Mutating a minibinder against a Vibrio HPt domain

The binder covered a mostly helical face of the target, an HPt domain-containing protein from Vibrio, where nonpolar side chains lay among polar and charged ones.

Target: MIDLTHFWNAADHDPVLAQQLAEMYIDTVQQTAAQVDDALNNDDRHMICELVHRLKGSTAILGFSQQQSTLDELYQYSKSATMIELTSMPHDIQTLLSPILDRLRREFTE

Starting binder, 82 residues: MTREELAKEVERKKNRHALQLFLILKDNPNLTNTEKMFIIVDNKDPLMELIKDMNDEEKIAKLEEIIAELEEEYAALEAAAQ

Predicted structure:
Amino acid sequence: MIDLTHFWNAADHDPVLAQQLAEMYIDTVQQTAAQVDDALNNDDRHMICELVHRLKGSTAILGFSQQQSTLDELYQYSKSATMIELTSMPHDIQTLLSPILDRLRREFTE
Amino acid sequence: MTREELAKEVERKKNRHALQLFLILKDNPNLTNTEKMFIIVDNKDPLMELIKDMNDEEKIAKLEEIIAELEEEYAALEAAAQ
């Protein structure tokens, strides 16, 4: 389901680099979702927007263009929605990206 | 070169610079994986402009300078937070 062609290109077709890059991305997604949750608790819209924008960039660098496009929609939403409406954002991020994380774990870390 | 072909070439160059940042950062013991990833994201486009005329040796040296400056900034932020 998840195409890894562009991810392998990002890792220069090197299995050691691919494993390291996969671990880095997995950690980034998990930590970013937690940081968005913390920013929600602090009513910090600016931090939510920055975190989502950086997550979009991280996802784009690795070549997951479908999820990148949805993250761009979430980024635009984060700029205008109410803080109550953004309460689901950490869950929405994890739901969107979990297929990537599952595929990377099976291919490179498990 | 068509517009589509130019866009693909620009994307390849961005990925190459991101890979260079990754190679420098991957074994740095002072940074978390999230910090490494966000440094790559925040610096790939401005870095591309800054180093576009540099040779490979100059690029590596410049990236090492940027990482050293960021390590100092993170250390200062940690000290201020305590």

Nothing here was made or assayed, so all structures and binding effects are predictions. Each candidate carried mutations in the binder and was compared with the parent, the best design up to that point.

Candidate 1. K36→V changed a helix 2 lysine that lay against target M24. The model predicted impaired binding, and the parent stayed. No reliable pose emerged. Valine may have been too short to cover the methionine as lysine's long stem had, and it suits helices less well.

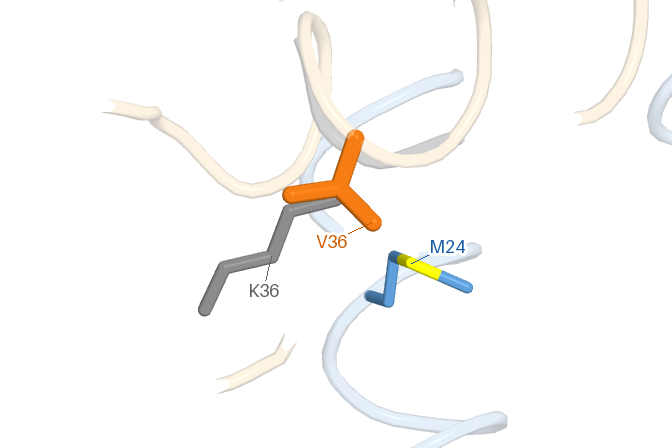
K36→V beside target M24, with the old side chain gray, the new one orange and target residues blue. Throughout, dashed lines are the polar contacts of just the one model drawn; the text goes by what most predictions agree on, which may be fewer bonds.

Candidate 2. N15→Q, N33→R and F38→L came together. N15 had no steady contact, N33 touched target M24 and hydrogen-bonded to target D27, and F38 rested on target T28 and R54. The mutant's predicted binding was greatly diminished, with no dependable placement. Losing the short hydrogen-bonding amide or the broad ring could each have been responsible.

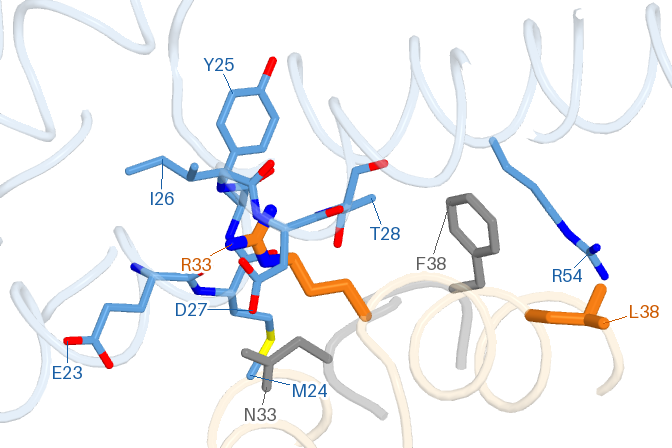
F38→L and N33→R overlaid on the parent's pose, near target M24, D27, T28 and R54.

Candidate 3. N33→D and K44→R altered the asparagine bonded to target D27 and a lysine lying on target I61. The predicted effect was much weaker binding, and the model could not settle on a complex. Aspartate would plausibly repel target D27, though the arginine may have contributed.

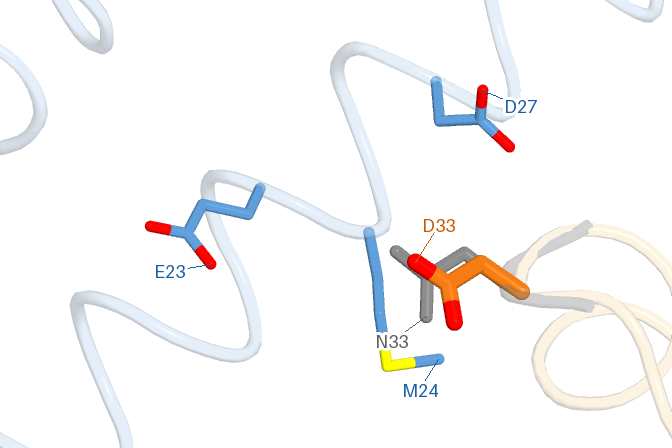
N33→D with target E23, M24 and D27.

Candidate 4. K44→A shortened that same lysine on target I61. The substitution enhanced predicted affinity, and this became the parent. Alanine only grazed I61, so extra packing was not the explanation. Removing a charge from beside a nonpolar side chain may have helped.

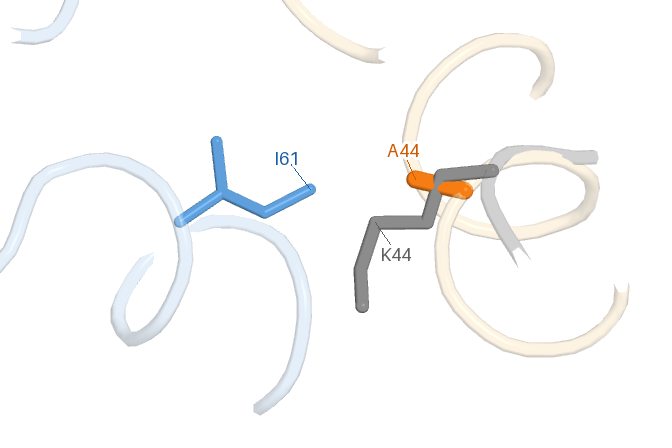
K44→A beside target I61.

Candidate 5. N15→D and L47→V changed a helix 1 asparagine that now brushed target I61 and a helix 2 leucine with no lasting contact. Modelled binding was impaired, and the pair was set aside. D15 only just reached target H6, while V47 stayed clear of the target. These contacts did little to explain the decline.

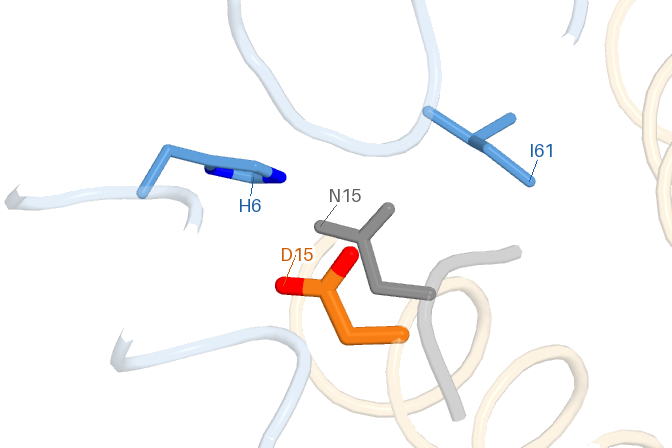
N15→D with target H6 and I61.

Candidate 6. N15→Q and F22→N replaced the asparagine near target I61 and a ring nestled among target L17, Q20, L21 and M24. Binding was predicted to be sharply diminished. No convincing pose remained, probably because a small polar amide could not fill that greasy patch, although neither mutation was tried alone.

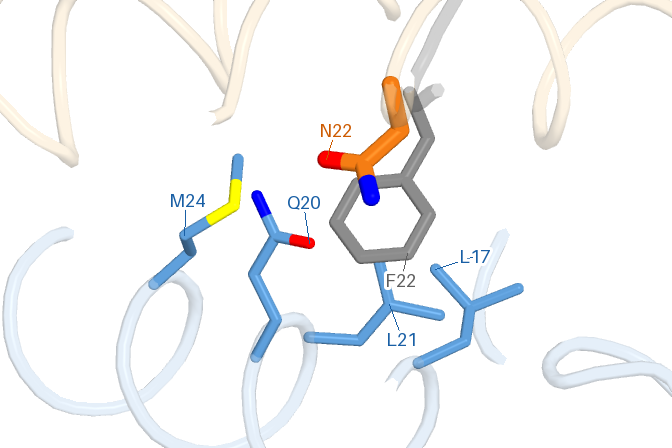
F22→N among target L17, Q20, L21 and M24.

Candidate 7. D27→L and D42→S removed a binder loop aspartate that skimmed target Q20 and a helix 2 aspartate salt-bridged to target R54. The expected effect was far weaker binding, with the placement uncertain. Serine could not supply the negative charge that complemented R54, but the loop change may also have mattered.

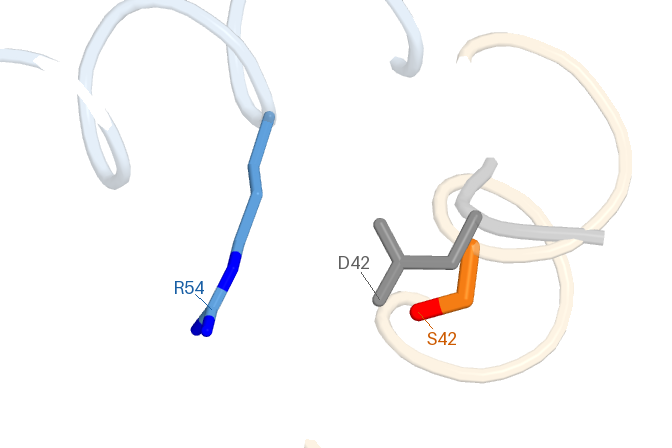
D42→S beside target R54.

Candidate 8. M37→K and A44→K replaced a methionine seated on target M24, Y25, T28 and S58 and the alanine at the edge of target I61. The substitutions greatly reduced computed affinity and left no trustworthy pose. Restoring K44 undid an earlier gain, and burying a charge at 37 probably added to the cost.

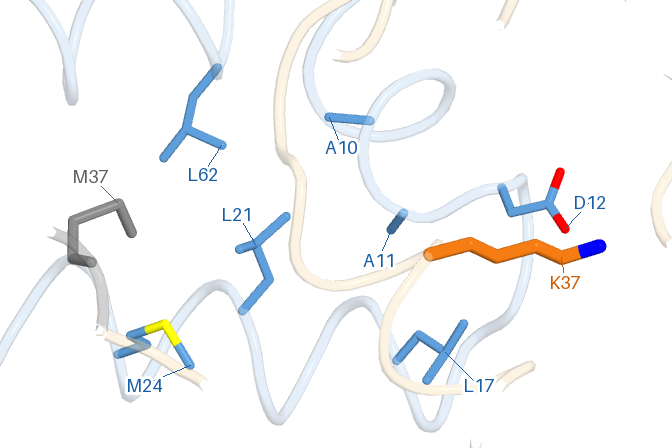
M37→K overlaid on the parent's pose, with target residues including L21, M24 and L62.

Candidate 9. N15→K, N33→E and V41→I changed residues that touched, respectively, target I61 (lightly), M24 and D27, and G57 and S58. The model predicted severely impaired binding and gave no clear arrangement. Glutamate may have repelled target D27, or isoleucine crowded the backbone at G57, but the effects could not be separated.

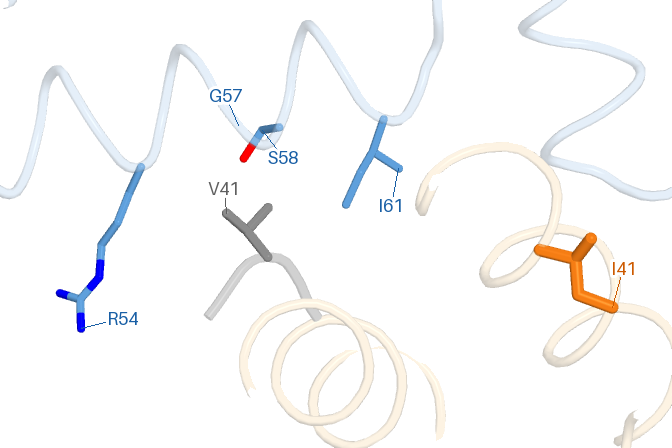
V41→I overlaid on the parent's pose, near target R54, G57, S58 and I61.

Candidate 10. N33→Y alone replaced the asparagine that met target M24 and D27. This mutant's predicted binding was greatly diminished, and no pose could be relied on. The result suggested that a compact amide bonding to D27 suited this spot much better than a bulky ring.

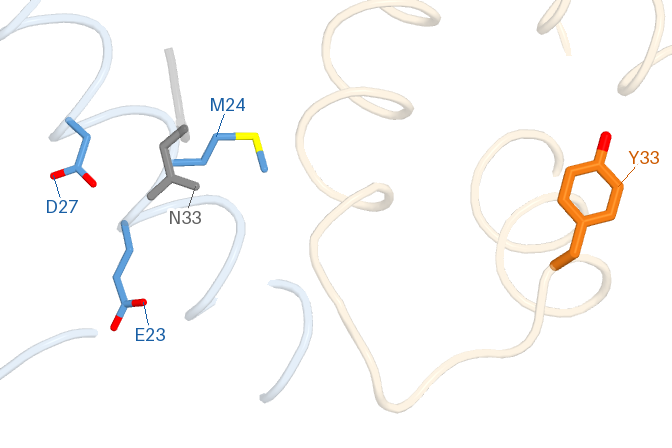
N33→Y overlaid on the parent's pose, near target E23, M24 and D27.

Candidate 11. L19→I and K36→E altered a leucine against target loop residue D12 and the lysine over target M24. The computed result was much weaker binding, without a well-defined complex. Glutamate may have been unwelcome near the acidic target E23 and D27, and isoleucine's branching could have disturbed the fit on helix 1.

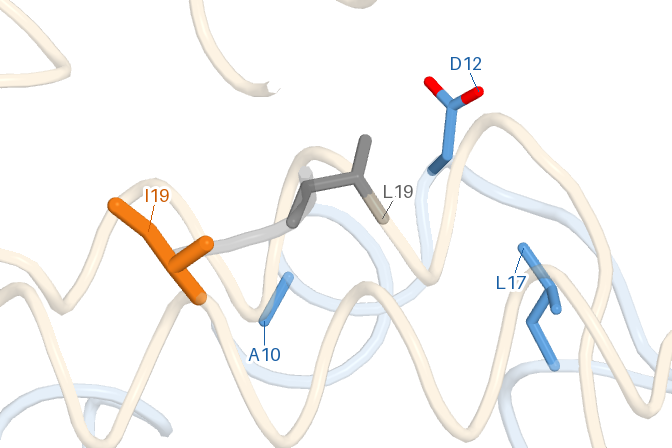
L19→I overlaid on the parent's pose, near target A10, D12 and L17.

Candidate 12. N33→V and M37→K changed the hydrogen-bond partner of target D27 and the methionine between target M24 and S58. The substitutions cut predicted affinity steeply, and the binder found no definite position. Valine's side chain cannot hydrogen-bond and lysine put charge into a packed site, so either could have sufficed.

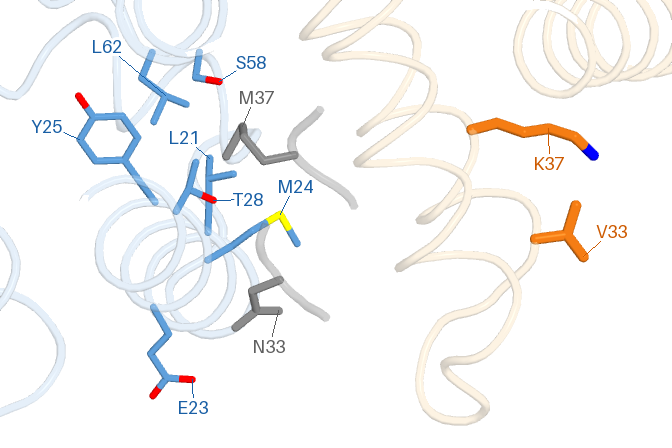
M37→K and N33→V overlaid on the parent's pose, near target M24, Y25, T28 and S58.

Candidate 13. N15→D, H17→F and L47→V were combined. Of the old residues, N15 grazed target I61 and the others made no steady contact. Modelled binding improved greatly, and all three were carried forward. D15 now packed against and hydrogen-bonded to target H6 and N9, binder R16 formed a salt bridge with target D12, and binder L19 reached target A10. Only H17→F distinguished this from candidate 5, so it made the difference in this background. Since F17, like V47, had no steady contact, it perhaps worked by repositioning helix 1.

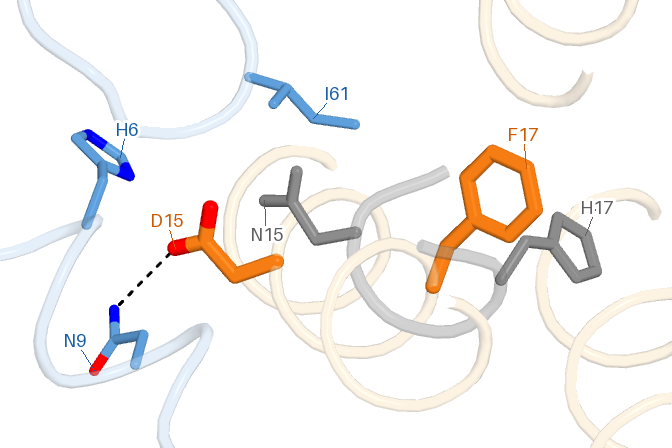
N15→D and H17→F with target H6, N9 and I61.

Candidate 14. D15→L, L19→F and V41→S replaced the aspartate bonded to target H6 and N9, the leucine on target A10, A11 and D12, and the valine on target G57 and S58. The mutant's computed binding was strongly diminished. L15 touched target H6, A10 and L62, F19 traded target D12 for L17, and S41 kept the valine's partners. Binder M37 and A44 gained packing, but the hydrogen bonds at 15 and the R16 salt bridge vanished. The new packing apparently could not compensate.

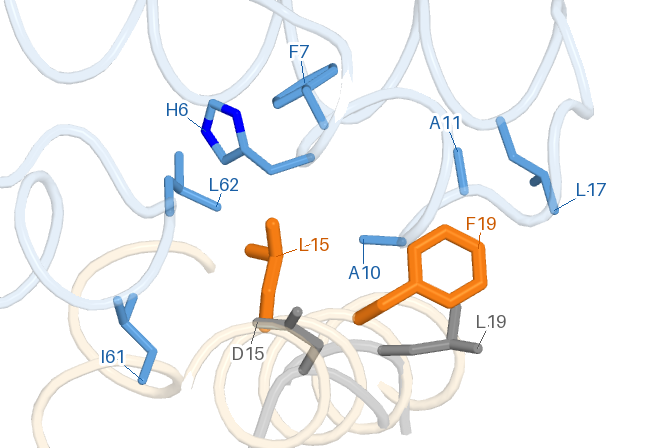
D15→L and L19→F near target H6, A10, A11, L17 and L62.

Candidate 15. N43→K and A44→Y changed an asparagine with no regular contact and the alanine that scarcely met target I61. The expected effect was stronger binding, and both were kept. Y44 and binder V41 now packed on I61, while binder A18 left it and M37 lost target Y25. An uncharged ring probably covered the isoleucine well, though K43 could have helped without a steady contact.

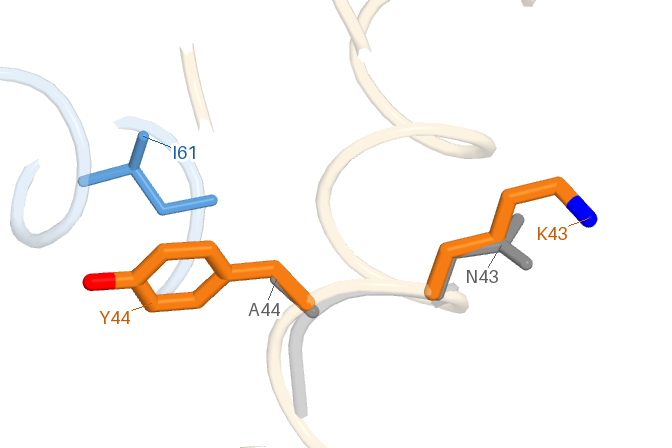
A44→Y and N43→K with target I61.

Candidate 16. N33→Y, F38→Y and D42→L altered the asparagine on target M24 and D27, the ring on target T28, T32 and R54, and the aspartate paired with R54. The substitutions greatly reduced predicted affinity. Y33 touched target E23, M24 and D27 without the hydrogen bond, Y38 retained only R54, L42 lost the salt bridge, and binder T34 slipped off target T28. Losing polar pairings and packing together probably explained the drop.

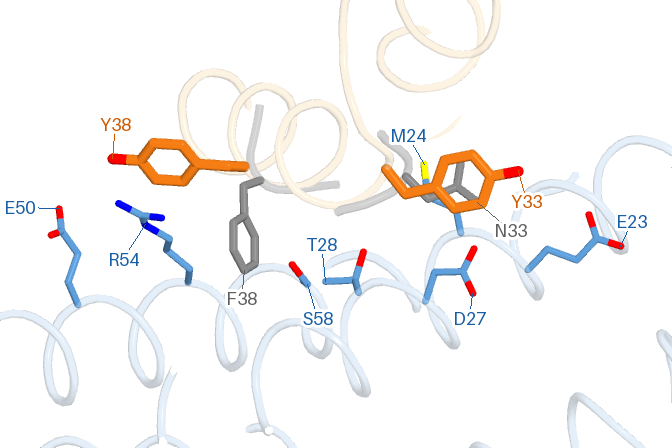
N33→Y and F38→Y near target E23, M24, D27, T28 and R54.

Candidate 15 was the best overall, differing from the start by N15→D, H17→F, N43→K, K44→Y and L47→V. It had a confidently modelled interface and far better predicted binding.

Final binder: MTREELAKEVERKKDRFALQLFLILKDNPNLTNTEKMFIIVDKYDPVMELIKDMNDEEKIAKLEEIIAELEEEYAALEAAAQ

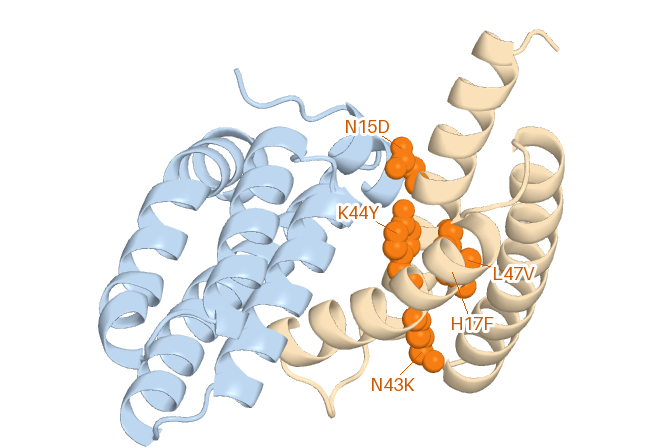
The final complex, with the target pale blue, the binder pale orange and side chains that differ from the start as orange spheres.

The predictions favored a nonpolar center: binder F22 and M37 around target M24, the stem of K36 alongside, F38 over target T28, L19 at target A10 to D12, and compact V41 against target G57 and S58. Target I61 was best matched by an uncharged residue at 44. Around that center, they favored short polar partners: N33 for target D27, D42 for target R54, and D15 for target H6 and N9, this last in the company of F17. They disfavored replacing N33 or K36, putting charge at 37, making 22 polar, and trading hydrogen bonds or salt bridges for greasy contacts, although much of that evidence came from combined mutations.